Client: A lone tryptophan sits in a strand at one site on this actinomycete SH3 domain-containing protein, and the binder is an antibody Fv.

The target sequence is: MQQRDARDSLQIRTGERLKLADGSTVVVKDNPMDGVWLFCEYLNSPDSSLIGTEQPVYGTDVVDFVSEDTK

The starting design is: VH: EVQLVESGGGLVQPGGSLRLSCAASGFTFSSYSMSWVRQAPGKGPEWVANINSDGNATHYVDSVKGRFTISRDNAKNSLYLQMNSLRAEDTAVYYCARLPTLSSDKGYWGQGTLVTVSS VL: DIQMTQSPSSLSASVGDRVTVTCRASEFIMFNLNWYQQKPGKAPKVLIYAATKLASGVPSRFSGSGSGTDFTLTISSLQPEDFATYYCQQNKSSLYTFGQGTKLEIK

How should I read the comparisons?

Consultant: The structures and binding outcomes here are all computational predictions, and none is measured. Each design is compared with the best so far, the reference. HC and LC mark the antibody's heavy- and light-chain residues, numbered sequentially along each chain, and unmarked residues are the target's. At the start, the model cannot place the antibody reliably.

Client: Take HC S33E in CDR-H1 with HC T101D in CDR-H3. Neither original residue has a known partner.

Consultant: The pair is disfavored by the calculation. The binding mode stays unresolved, so no contacts explain why these acidic side chains fare worse.

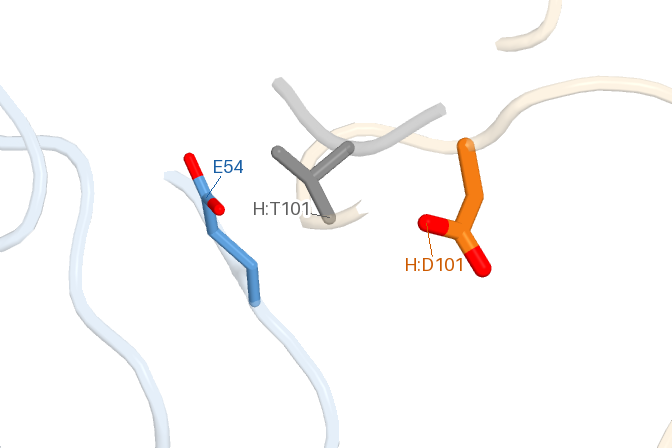
HC T101D is shown with the target's Glu54, with the old side chain gray, the new one orange and the target blue. Only one of the repeated predictions is pictured each time, with dashes for its possible hydrogen bonds; the text follows the consensus of the predictions, so the two can differ.

Client: What about HC T101R and HC L102I, in CDR-H3, where contacts are still undefined?

Consultant: Predicted binding is about the same, so the starting design remains the reference. HC Arg101 forms a salt bridge with Glu54, and HC Ile102 rests against Phe39, Gln55 and Pro56. The arginine also presses on Lys29, whose positive charge may offset those gains.

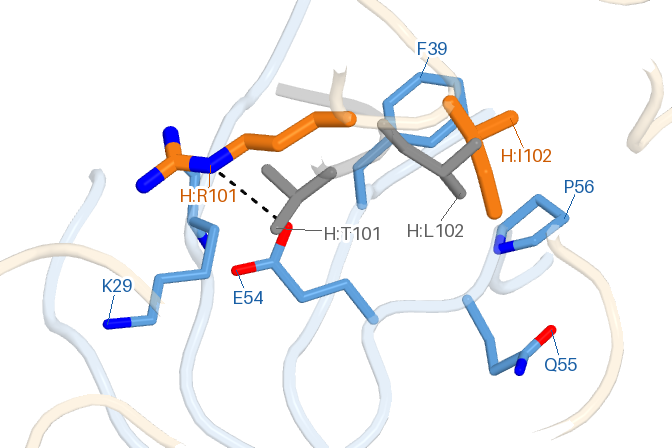
HC T101R and HC L102I are shown with Lys29, Phe39, Glu54, Gln55 and Pro56.

Client: And LC S93L, replacing a CDR-L3 serine with no established contact?

Consultant: That design is less likely to bind, by the model. It finds no dependable position on the target, leaving the cause unclear.

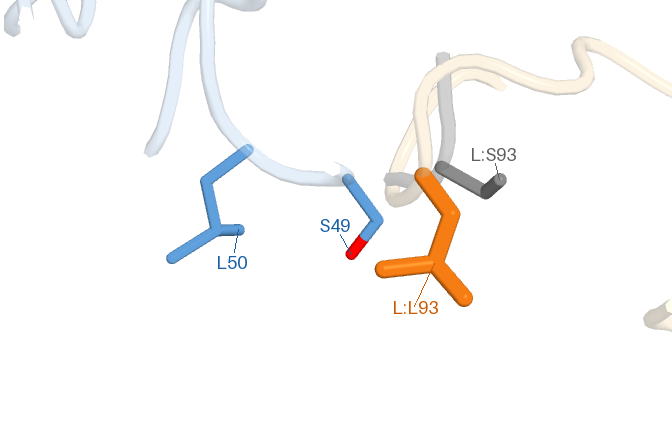
LC S93L is shown with Ser49 and Leu50.

Client: Suppose HC S53R in CDR-H2 comes with LC S93T, again from serines without defined partners.

Consultant: Together they are predicted to stabilize the complex, and this becomes the reference. HC Arg53 makes a salt bridge with Glu41 and lies against Leu43, while LC Thr93 grazes Ser49 and Thr53. Arginine's reach may help fix the orientation despite the nearby positive charges of Arg17 and Lys29, though the credit belongs to the pair.

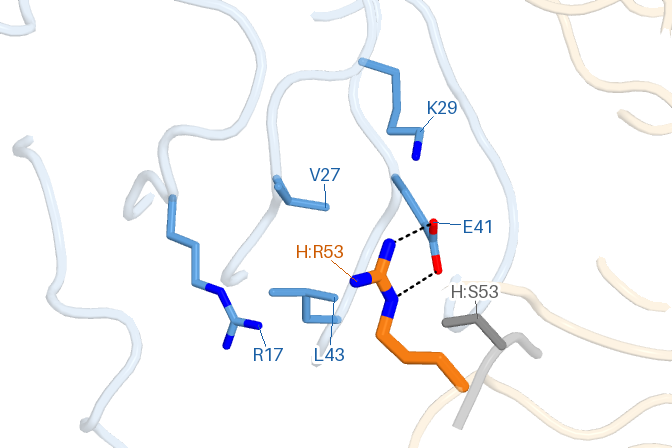
HC S53R is shown with Arg17, Val27, Lys29, Glu41 and Leu43.

Client: Now HC L102M and HC S103K. The leucine packs along Glu54, Gln55 and Pro56, and the serine hydrogen-bonds to Glu54 through both backbone and side chain.

Consultant: The calculation strongly disfavors them, and the antibody loses its defined placement. Lysine removes the hydroxyl and brings positive charge toward Lys29, while methionine is more flexible than leucine. Either could unsettle the loop.

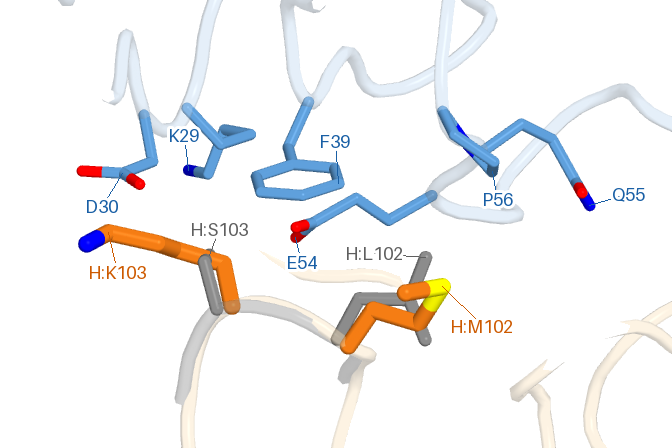
HC L102M and HC S103K are laid onto the earlier pose, with Lys29, Asp30, Phe39, Glu54, Gln55 and Pro56.

Client: How do HC N50Q and HC S103P fare? The CDR-H2 asparagine has no lasting target contact, and the serine holds Glu54.

Consultant: They are predicted to destabilize the complex severely, leaving no reliable binding mode. Proline has neither a hydroxyl nor a backbone NH to offer Glu54, a plausible cause, although the glutamine may contribute.

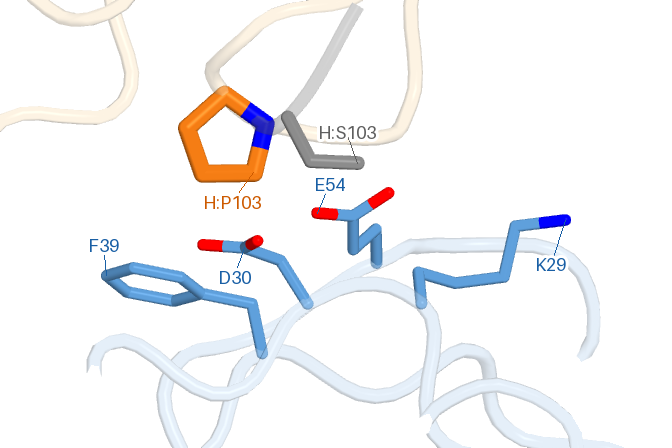
HC S103P is laid onto the earlier pose, with Lys29, Asp30, Phe39 and Glu54.

Client: What if that same noncontacting asparagine is shortened, with HC N50S alone?

Consultant: The calculation sees little difference, and the reference stands. Serine makes no persistent contact either, so the asparagine's amide appears dispensable.

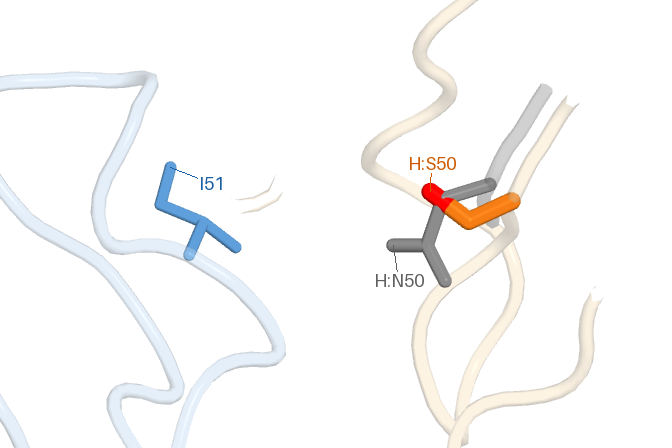
HC N50S is shown with Ile51.

Client: Consider LC N32L and LC T93I. The CDR-L1 asparagine hydrogen-bonds to Gln55, and the threonine brushes Ser49 and Thr53.

Consultant: The design is about as likely to bind as the reference, by the model, and is not kept. LC Leu32 meets Pro56, LC Ile93 leans on Ser49, and HC Ser103 gains contact with Lys29. The added packing may just compensate for the lost hydrogen bond.

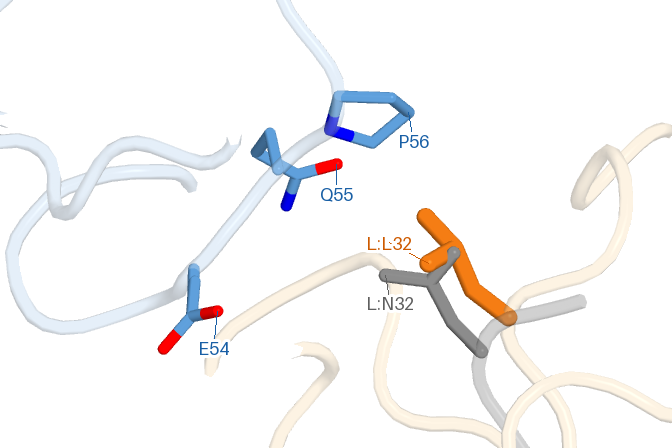
LC N32L is shown with Glu54, Gln55 and Pro56.

Client: What happens with HC S103P and LC F31N? The serine bonds to Glu54, and the CDR-L1 phenylalanine sits against Phe39 and Pro56.

Consultant: This combination is far less likely to bind, by the model, which can no longer place it with confidence. Both designs with HC Pro103 share that fate, casting suspicion on proline without isolating it. A polar asparagine may also suit the hydrophobic patch poorly.

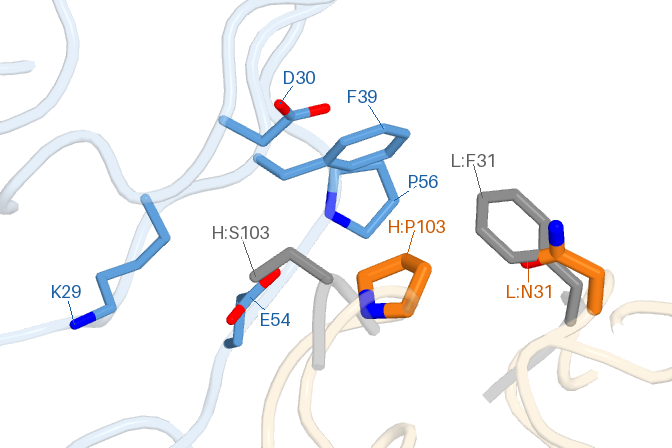
HC S103P and LC F31N are laid onto the earlier pose, with Lys29, Asp30, Phe39, Glu54 and Pro56.

Client: And LC F31I by itself, replacing that ring on Phe39 and Pro56?

Consultant: It is favored by the calculation and joins the reference. Isoleucine touches both residues only lightly, so extra contact cannot explain the gain. Perhaps a smaller hydrophobic side chain lets the neighboring loops settle more comfortably.

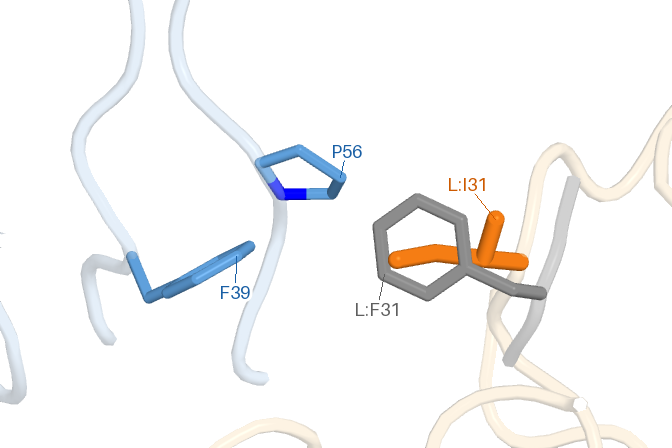
LC F31I is shown with Phe39 and Pro56.

Client: Take HC R53H with LC Y96F. The arginine pairs with Glu41 and contacts Leu43 near Lys29, while the CDR-L3 tyrosine rests on Thr53.

Consultant: The substitutions are predicted to destabilize the complex, and its arrangement becomes uncertain. Histidine is shorter and mostly neutral, so it probably cannot keep the salt bridge. The missing tyrosine hydroxyl could matter too.

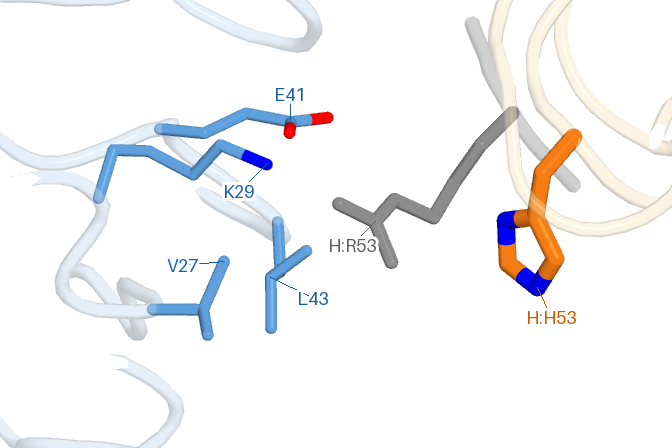
HC R53H is laid onto the earlier pose, with Val27, Lys29, Glu41 and Leu43.

Client: What does HC L102I do alone? The leucine currently spans Phe39, Glu54, Gln55 and Pro56.

Consultant: It makes binding more likely, by the model, and is carried forward. Isoleucine keeps the same partners, while HC Ser103 now packs against Phe39 and LC Ile31 sits more firmly on Pro56. Branching closer to the backbone may shape CDR-H3 so that its neighbors fit better.

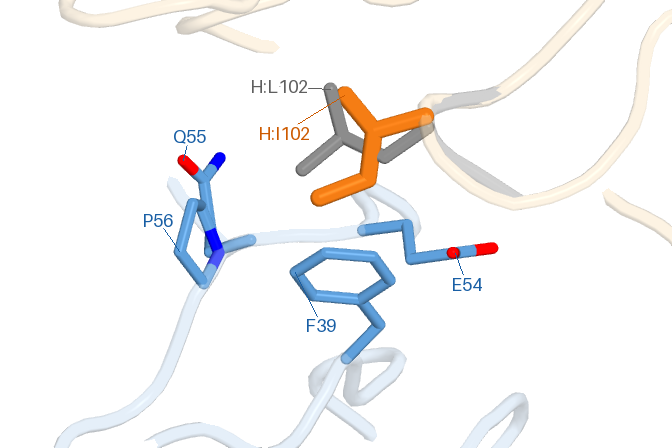
HC L102I is shown with Phe39, Glu54, Gln55 and Pro56.

Client: In CDR-H1, what of HC S31D and HC S33T? The first serine skims Glu41, and the second hydrogen-bonds to the Gly52 backbone.

Consultant: The calculation favors the pair, and both enter the reference. HC Thr33 preserves the bond, HC Asp31 lightly touches Lys29 and Glu41, and LC Tyr96 loses its packing on Thr53. Aspartate may complement the lysine's charge, or threonine may hold its hydroxyl more steadily, but their effects cannot be separated.

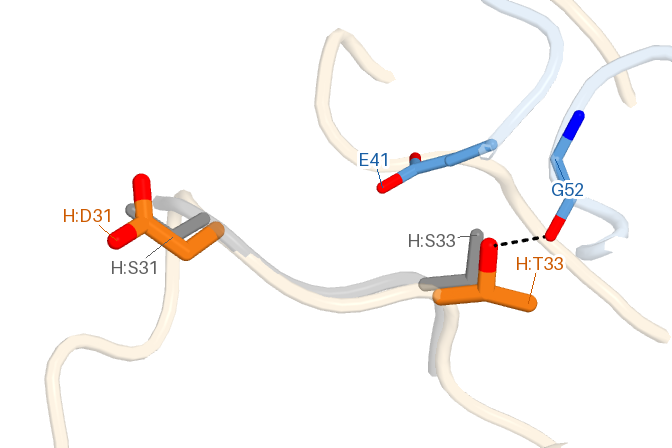
HC S31D and HC S33T are shown with Glu41 and Gly52.

Client: How about HC H59N? That CDR-H2 histidine hydrogen-bonds to the backbone of Ser48, in the target's short helix.

Consultant: This substitution is disfavored by the calculation. Asparagine keeps no steady hold on the target. It can form hydrogen bonds, but here it probably lacks the reach or geometry.

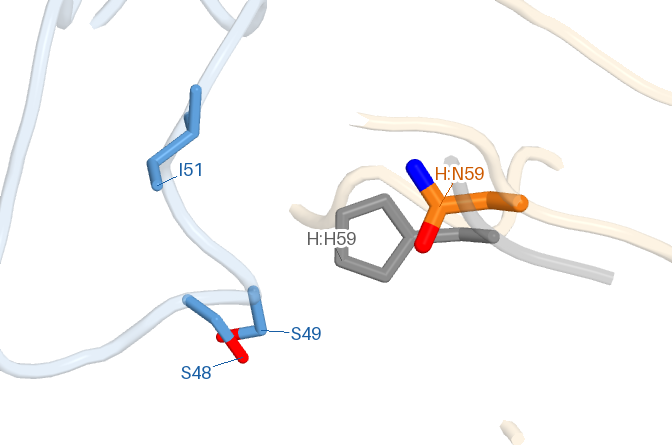
HC H59N is shown with Ser48, Ser49 and Ile51.

Client: Consider HC G107A and LC N91D. The CDR-H3 glycine has no regular target contact, and the CDR-L3 asparagine just reaches Thr53, Glu54 and Gln55.

Consultant: These are predicted to stabilize the complex, giving a new reference. The contacts do not explain it: alanine stays clear of the target, aspartate keeps the same faint touches, and LC Ser94 loses a hydrogen bond to the Ser49 backbone. An effect on the antibody's own loops is possible.

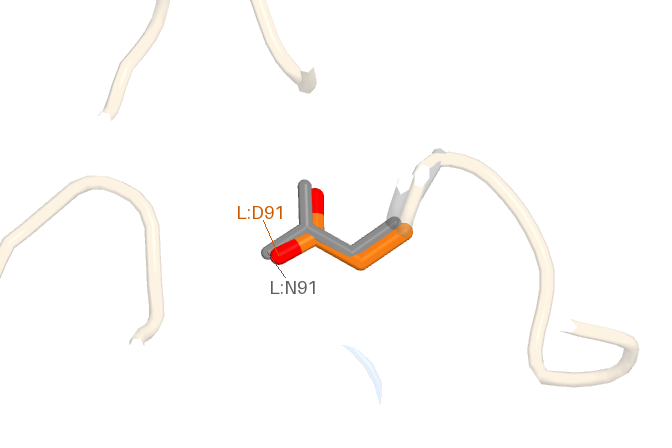
LC N91D is shown, with no target residue close enough to be drawn.

Client: What about the reversions HC R53S and HC I102L? The arginine bridges to Glu41 near Arg17 and Lys29, and the isoleucine covers Phe39 and Glu54 through Pro56.

Consultant: Reverting both makes binding less likely, by the model. HC Ser53 hardly reaches Glu41. Leucine retains the same partners, but packing is lost between HC Ser103 and Phe39 and between LC Lys92 and Gln55. That fits the earlier preference for isoleucine, so the lost salt bridge need not be the whole cause.

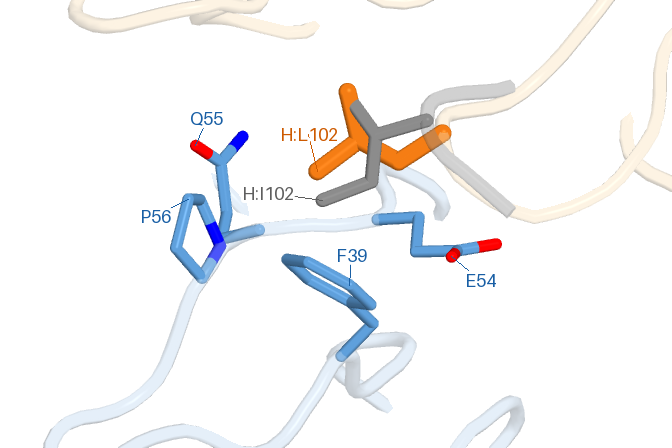
HC I102L is shown with Phe39, Glu54, Gln55 and Pro56.

Client: And HC D31Q with LC I31V? The aspartate grazes Lys29 and Glu41, and the isoleucine packs against Pro56.

Consultant: They are heavily disfavored by the calculation. Glutamine keeps the light contacts without the charge, valine scarcely meets Pro56, and HC Ser103 stops packing on Phe39. Looser hydrophobic contact and weaker attraction to Lys29 may both contribute, though these modest shifts do not fully explain so large a drop.

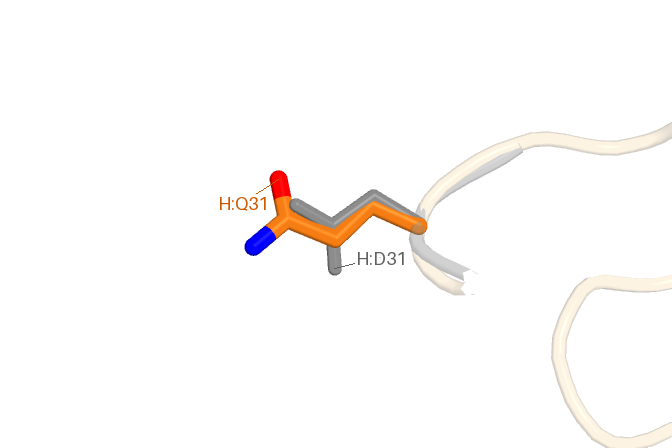
HC D31Q is shown, with no target residue close enough to be drawn.

Client: Which design comes out best overall?

Consultant: The one carrying HC S31D, S33T, S53R, L102I and G107A, with LC F31I, N91D and S93T. It is far more likely to bind than the start, by the model, and its interface is confidently predicted.

Its sequence is: VH: EVQLVESGGGLVQPGGSLRLSCAASGFTFSDYTMSWVRQAPGKGPEWVANINRDGNATHYVDSVKGRFTISRDNAKNSLYLQMNSLRAEDTAVYYCARLPTISSDKAYWGQGTLVTVSS VL: DIQMTQSPSSLSASVGDRVTVTCRASEFIMINLNWYQQKPGKAPKVLIYAATKLASGVPSRFSGSGSGTDFTLTISSLQPEDFATYYCQQDKTSLYTFGQGTKLEIK

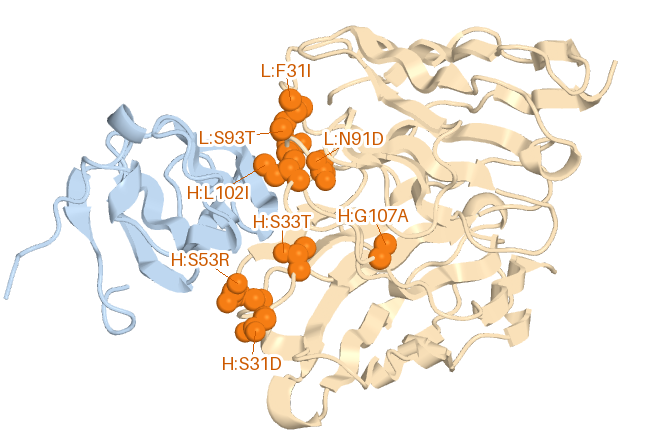
The final complex has the target in pale blue, the binder in pale orange and side chains that differ from the start as orange spheres.

Client: So what does this target want from a binder?

Consultant: The predictions favor hydrogen bonds along the strand at Glu54 and Gln55, beside closely fitted hydrophobic packing. HC Thr101 and HC Ser103 offer small hydroxyl side chains to Glu54, LC Asn32 bonds to its backbone, and LC Lys92 engages Gln55. On the Trp37, Phe39 and Pro56 patch, isoleucine is preferred over leucine at HC 102 and over phenylalanine at LC 31, with LC Met30 covering the tryptophan.

Around that core, the favored design reaches Glu41 with the long, positive HC Arg53 and packs HC Asn52 and HC Ala57 against Ile51. HC Thr33, HC His59 and LC Ser94 hydrogen-bond to the backbone at Gly52, Ser48 and Ser49, respectively, that last bond being present in the final model.

The predictions argue against asparagine at HC 59. With less certainty, since these substitutions come in pairs, they also discourage proline or lysine at HC 103, shorter side chains in place of HC Arg53, glutamine at HC 31, and valine or asparagine at LC 31.